# Substitutions in a minibinder against a bacterial isochorismatase-like protein

A protein surface that mixes charged side chains with exposed loop backbone is chemically demanding: a binder must displace water from polar groups and offer them suitable partners in return. The site considered here, on a bacterial isochorismatase-like domain-containing protein, poses this problem for a helical minibinder of 90 residues.

Target sequence: MTSPVKRLRAETSALVVIDVQDRLLAKIPTAAALVANAGFLMDVAALLDVPVRATEQYPKGLGPTTPKLARRLPADLPAKTAFSCCGAGTFLEELEMLRRPSVVLVGMETHVCVAQTALDLLAAGLHVYLAVDALAARGRLDHDTAIRRLEQAGAVPTTVEAVAFEWTGDASHPKFKAVSGLVIARSAAAAT

Starting binder sequence: EKFNYDDFTPKEEKDLKKFRKVGQEVREEIEKRGIKSFEKAFKILKKLIKKNNLKDFVKTQKFFVLFKKMSFVKKFLKPKEAEKYWKKLQ

This is the structural model for those sequences.
């Protein structure tokens, strides 16, 4: 049985940032948009007390998370050679200890580490959301096919702005003005 | 909550890079040795901070925000306790 899709709430969500590393980004046509959109959602998460977790793929060979995002993250990120984040040491245990039934995924590559992580998290009983404008792959076919496959498996496609407004929930939220400011700044940057 | 993640000076960016290396080494030692004590993990962190000449960065509010985010700190400490240990690094 599949559970009905529910609206995201900040208090029931976690954000997972997957392998956004400079050496991997060099191959990604949409790298700038990925980094901007992931950073935007991480800032919204911080405003709304949504916990953020992140991983690095083989950082000894592939280098660290890109500086703009690294400034927003702890120094001791789990590393992996497995493609799924669930193979990254104690990552799954740490995620499950948050007791957040919904997880929003951002990062790369959509059809590799993101897809395998999403499938593993679905199998672990989590509600998985894909912020598709903060997911990326080297090729459009791989990205689009992965999103379709993951949706058929029960993951929910969304976007970073949709997540931000669902987490906020109501314009009377005490942090709405701050979130709206981030949305306006994001729109202004896109226009230039 | 008022922390500006985008106003790092060039020195602070260099120190952050060193601190991230320190954080990775702390996580590796915790996992390798099966460390379950905050005090043992903190001792490793303190030693690596000294080895990497991070004394000025440790004094910053930027460091404290990032320190509180480390997995072993969040696992073992209440928020009030984090400030106590931040002072011990200084």

Nothing here is measured in a laboratory; every structure and every effect is a computed prediction.

In the starting model, binder residues Y5, D6, F8, E13 and L16 gather around target R71, with Y5 and D6 also reaching target R72. Binder F19, R20, R27, K69, M70 and S71 line the target loop from P74 to P78. Each mutant is compared with the template, meaning the best design up to that point, and all substitutions are in the binder.

## F19→R + L66→F

One would expect the F19→R + L66→F mutant to bind far more weakly than the template. Binder F19, in helix 1, normally rests on target A75, while L66, in helix 4, only grazes target R71, L73 and P74. The mutant cannot be placed reliably on the target. Charge beside an alanine or extra bulk near the loop could each be responsible.

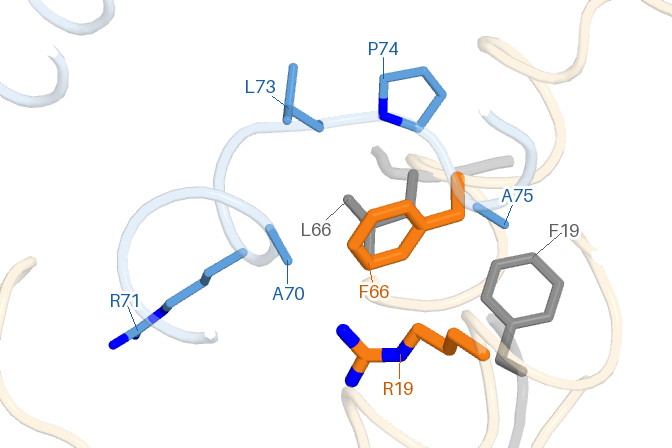
F19→R + L66→F near target A70, R71, L73, P74 and A75, with old side chains in gray, new ones in orange and target residues in blue. In every panel, a dashed line is a polar contact in that particular model; the discussion ignores those that don't recur across predictions.

## D6→T + L16→E

With D6→T + L16→E, modelled binding drops steeply. In the template, D6 in the binder's N-terminal loop forms salt bridges with target R71 and R72, and L16 in helix 1 lies against target R71. No dependable complex emerges, so the cost of removing a charge cannot be separated from that of replacing a hydrophobic side chain.

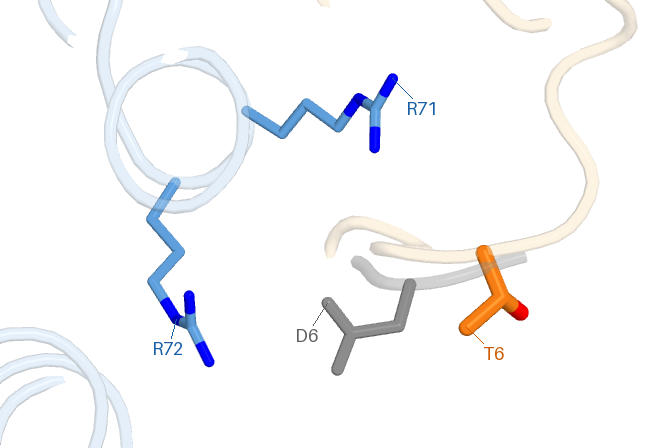
D6→T beside target R71 and R72.

## F19→V

F19→V is of interest because it is predicted to impair binding. The phenylalanine covers target A75, and with valine the binder's position becomes uncertain. A short, branched side chain probably cannot reach the alanine methyl group, and valine is also less suited to a helix.

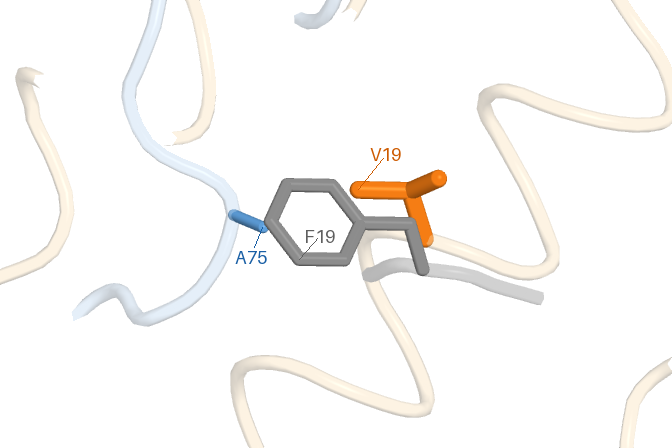
F19→V beside target A75.

## L66→Q

Should the binder carry L66→Q, its affinity is predicted to rise. Where leucine makes only glancing contact, glutamine hydrogen-bonds to the backbone of target A70, R71 and L73, and binder R20 gains a bond to the backbone of target A70. Carbonyl groups at the end of a helix often lack partners, which an amide side chain can plausibly supply. This mutant becomes the template.

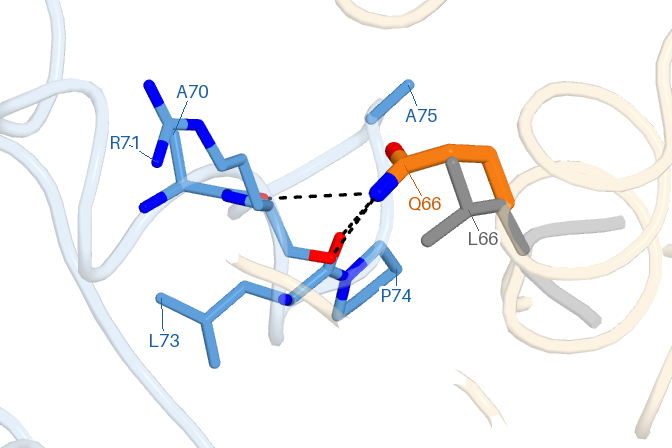
L66→Q with target A70, R71, L73, P74 and A75.

## Y5→Q

Y5→Q makes the design bind worse in the model. The tyrosine, in the N-terminal loop, lies against target R71 and R72. Glutamine keeps contact with R71 and bonds to it through its own backbone, but gives up R72. Binder R20 also loses its salt bridge to target E56, although binder Q24 now meets target P59. A broad ring seems the better partner for these arginines.

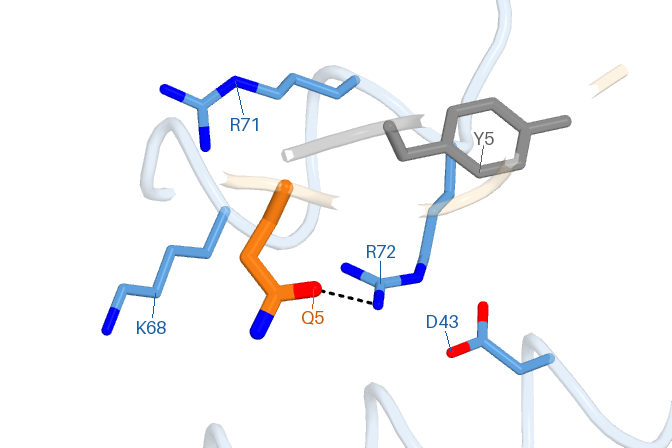
Y5→Q among target D43, K68, R71 and R72.

## R27→Y

The R27→Y mutant is expected to bind much more weakly than the template. From helix 1, the arginine runs along target D76, L77 and P78, hydrogen-bonds to target T90 and the D76 backbone, and pairs with target E94. Tyrosine retains only packing against D76, apparently lacking the flexible reach and positive charge that the other contacts need.

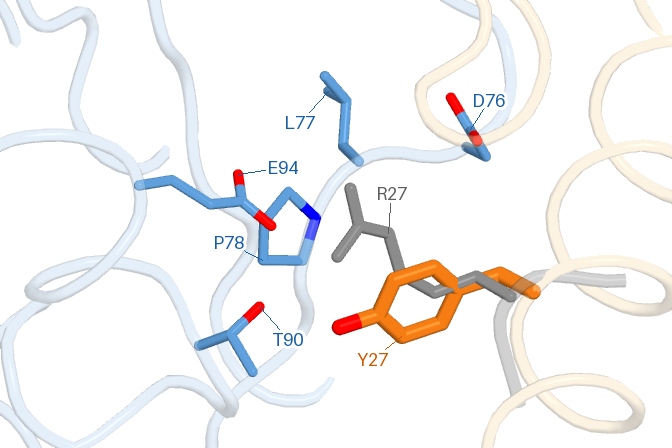
R27→Y with target D76, L77, P78, T90 and E94.

## Q24→R

With Q24→R, computed binding rises. The glutamine, in helix 1, hardly reaches target E56, P59, A75 and D76. Arginine forms a salt bridge with E56 and leans on P59, suggesting that added length and charge put an underused position to work. The substitution joins L66→Q in the template.

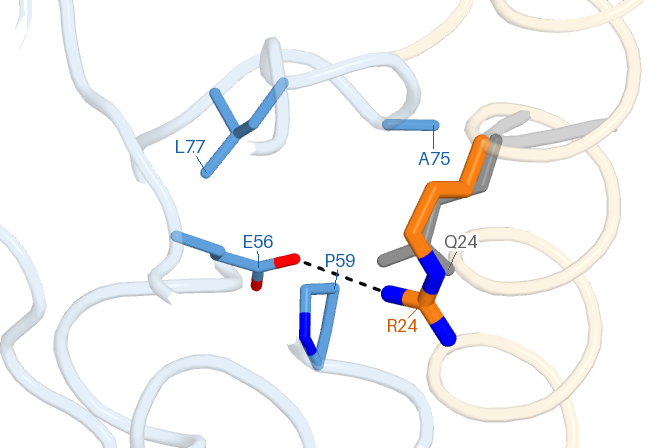
Q24→R with target E56, P59, A75 and L77.

## Y5→K + F19→V

Y5→K + F19→V merits attention because it severely impairs predicted binding. The rings that meet target R71, R72 and A75 are gone, and no reliable binding mode remains. F19→V is already unfavorable alone in an earlier template, and a lysine near the target arginines may add repulsion.

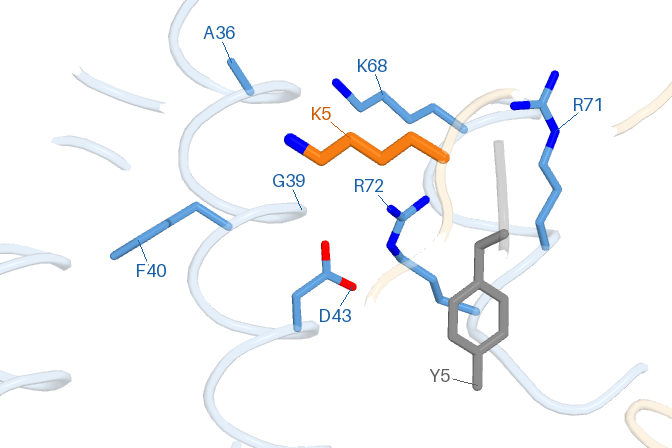
Y5→K, with the mutant laid onto the earlier design's pose, near target residues including D43, K68, R71 and R72.

## K2→G

Should the binder carry K2→G, its modelled affinity stays about level. Neither residue at this N-terminal loop position makes a lasting contact with the target, which is consistent with the lack of effect. The template keeps K2.

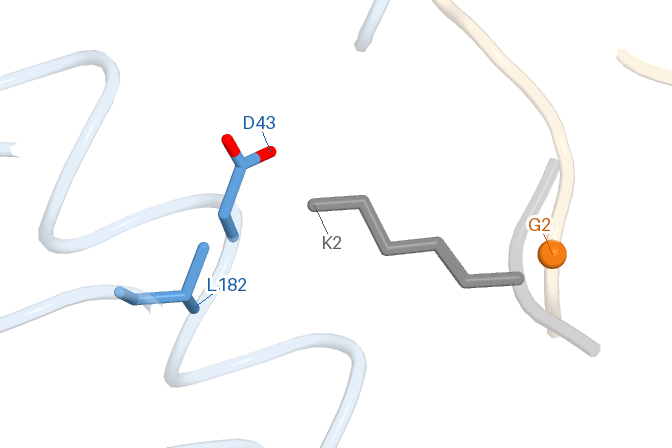
K2→G shown with target D43 and L182.

## S71→P

S71→P makes the design bind far worse, by prediction. Binder S71, in helix 5, hydrogen-bonds to target D76 through its backbone and its hydroxyl. Proline has neither an amide hydrogen nor a hydroxyl, a likely explanation, although the mutant yields no trustworthy complex in which to check it.

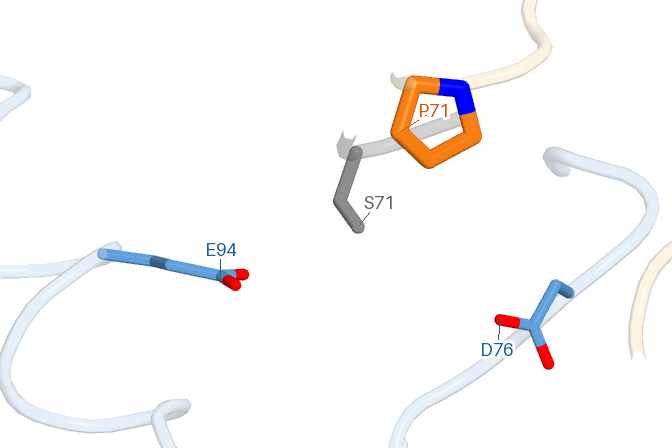
S71→P near target D76 and E94.

## Y5→T + F8→R

One would expect Y5→T + F8→R to weaken binding. The original loop residues both lie against target R71. T5 makes no persistent contact, and R8 brings a like charge close to that arginine. The disturbance also spreads: binder D6 loses its salt bridge to target R72, L16 its packing on target R71, and R20 its bond to the target A70 backbone. Lost packing and repulsion may both contribute.

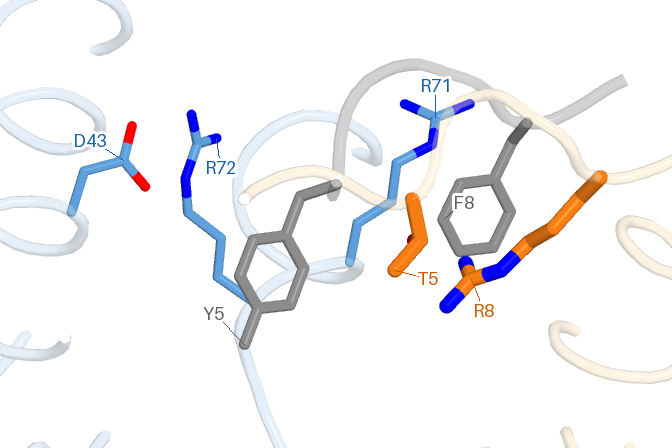
Y5→T + F8→R with target D43, R71 and R72.

## L16→F

With L16→F, binding holds roughly steady in the model. The ring keeps contact with target R71 and extends to target A70. Binder R20 trades its bonds to the backbone of target A70 and P74 for packing on target P64 and a bond to the target T65 backbone, while binder Q66 lets go of target A70. Gains and losses appear to cancel, and the template is unchanged.

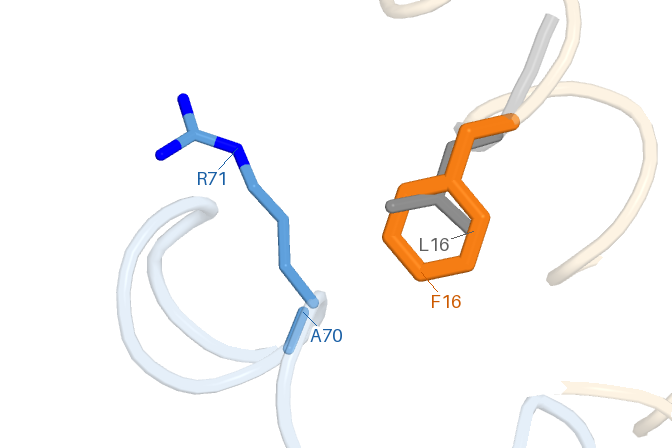
L16→F beside target A70 and R71.

## D6→L + K17→I

D6→L + K17→I is instructive because it greatly impairs computed binding. Leucine merely brushes target R71, where aspartate pairs with target R71 and R72. In helix 1, isoleucine settles against target P67 in place of lysine's faint contact with target P64. The lost salt bridges probably outweigh the new packing, although neither substitution is tested alone.

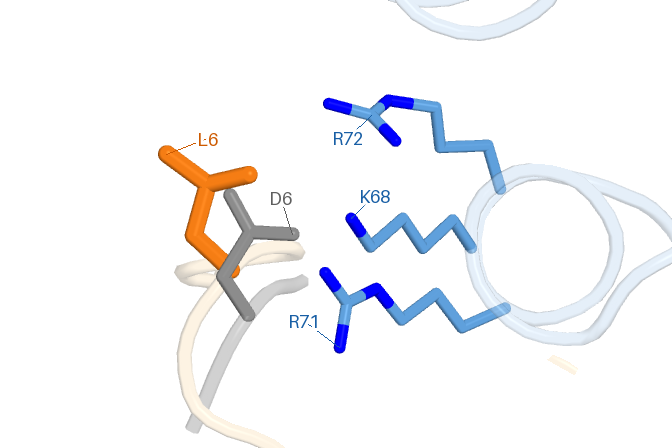
D6→L near target K68, R71 and R72.

## E13→P + L16→E

Should the binder carry E13→P + L16→E, its predicted affinity falls sharply. In the template, E13 forms a salt bridge with target R71 and L16 supports the same side chain. The mutant has no well-defined placement. Losing these contacts could account for that, as could distortion of helix 1 by proline.

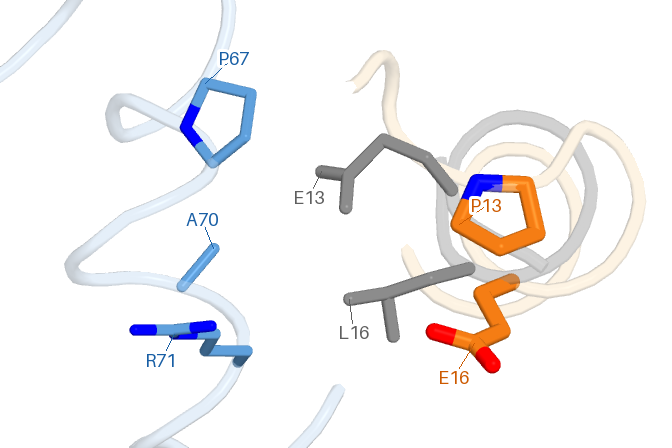
E13→P + L16→E with target P67, A70 and R71.

## L16→F + K74→R

L16→F + K74→R makes the design bind better in the prediction. F16 again covers target A70 and R71, with the same rearrangement of binder R20 and Q66. In helix 5, binder K74 offers only a like charge near target R53. Arginine shares that drawback, but also packs against R53 and forms a salt bridge with target E94, to which binder S71 now hydrogen-bonds. Since L16→F alone is neutral, K74→R appears to supply the gain, possibly with help from F16. Both substitutions enter the template.

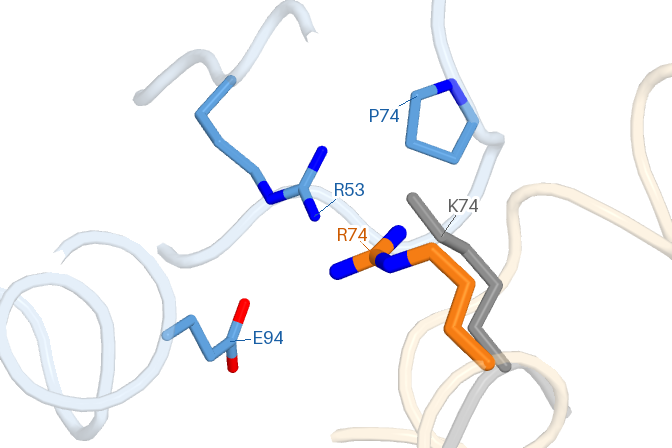
K74→R with target R53, P74 and E94.

## R74→Y

One would expect the R74→Y mutant to bind about as tightly as the template. Tyrosine gives up the salt bridge to target E94 and the packing on target R53, but removes the like charge and rests on target L98. Binder K75 also gains contact with target M97. The salt bridge thus seems replaceable by other contacts from a large side chain. The template retains R74.

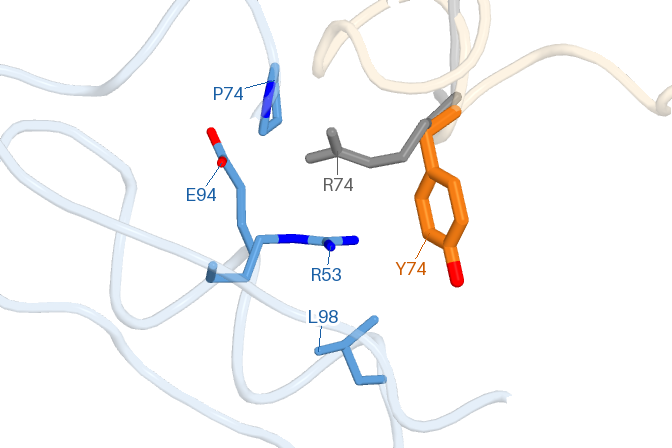
R74→Y among target R53, P74, E94 and L98.

## G23→I

With G23→I, predicted binding drops heavily. The glycine, in helix 1, scarcely meets target A75 and D76, whereas isoleucine presses against them, and binder S71 shifts its side-chain hydrogen bond from target E94 to D76. These contacts alone do not explain so large a loss. The added bulk may keep the helix from seating closely on the loop.

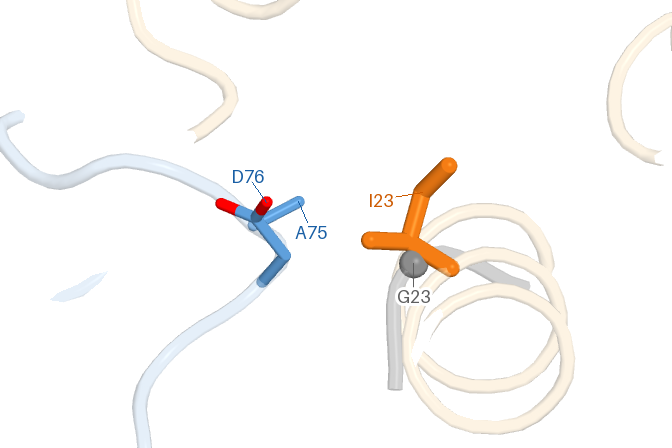
G23→I beside target A75 and D76.

## K69→S

K69→S is worth noting because it leaves modelled binding essentially unchanged. The lysine, in helix 4, bonds to the backbone of target R72 and touches target P74. Serine keeps only the P74 contact, which binder Q66 now shares. The hydrogen bond appears dispensable or compensated, and K69 stays in the template.

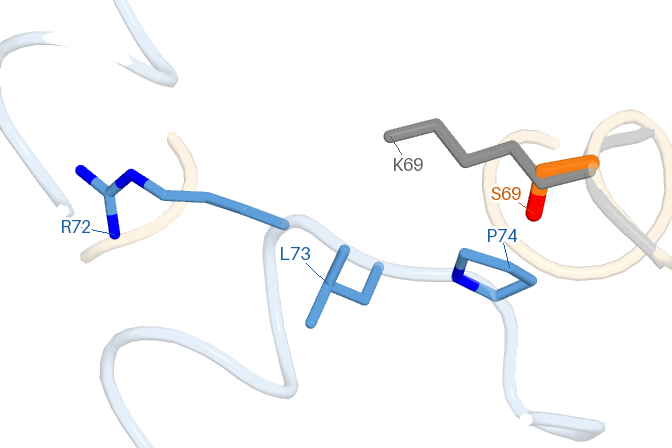
K69→S with target R72, L73 and P74.

## L16→F + Q24→R + L66→Q + K74→R

The best design overall carries L16→F + Q24→R + L66→Q + K74→R. It is predicted to bind far better than the starting design, and its interface is modelled with confidence.

Final binder sequence: EKFNYDDFTPKEEKDFKKFRKVGREVREEIEKRGIKSFEKAFKILKKLIKKNNLKDFVKTQKFFVQFKKMSFVRKFLKPKEAEKYWKKLQ

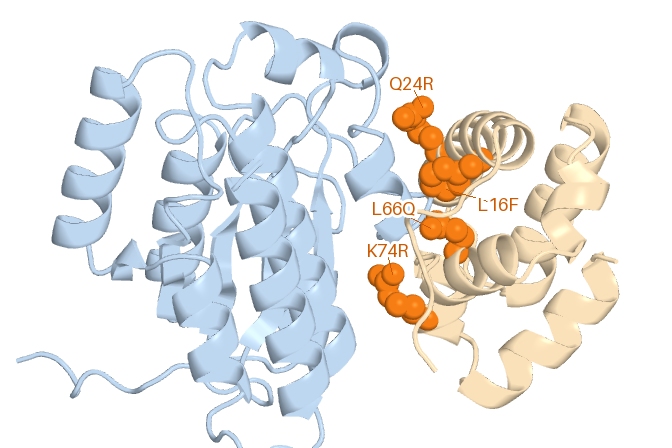
The whole final complex, with the target in pale blue, the binder in pale orange and the side chains that differ from the start as orange spheres.

## What this target wants from a binder

Around target R71 and R72, the predictions favor a combination of rings and acids: binder Y5 and F8 for packing, D6 and E13 for salt bridges, and leucine or phenylalanine at position 16. The evidence for D6, F8 and E13 comes only from paired substitutions and is therefore less certain.

Along the target loop, they favor a large hydrophobic residue at binder position 19 over target A75, with glycine at position 23. Polar partners complete this region: binder Q66 bonds to the backbone of target R71, L73 and A75 in the final model, and binder S71 to target D76 and E94. Arginines at binder positions 24 and 27 reach target E56 and E94, respectively. Binder position 74 does similarly well with arginine or tyrosine, and positions 2 and 69 tolerate the smaller residues tried.

The predictions disfavor removing the rings at binder positions 5 and 19, adding bulk at 23, replacing R27 with tyrosine and placing proline at 71. Paired substitutions also caution against positive charge beside target R71 and R72, glutamate at binder position 16 and proline at binder position 13.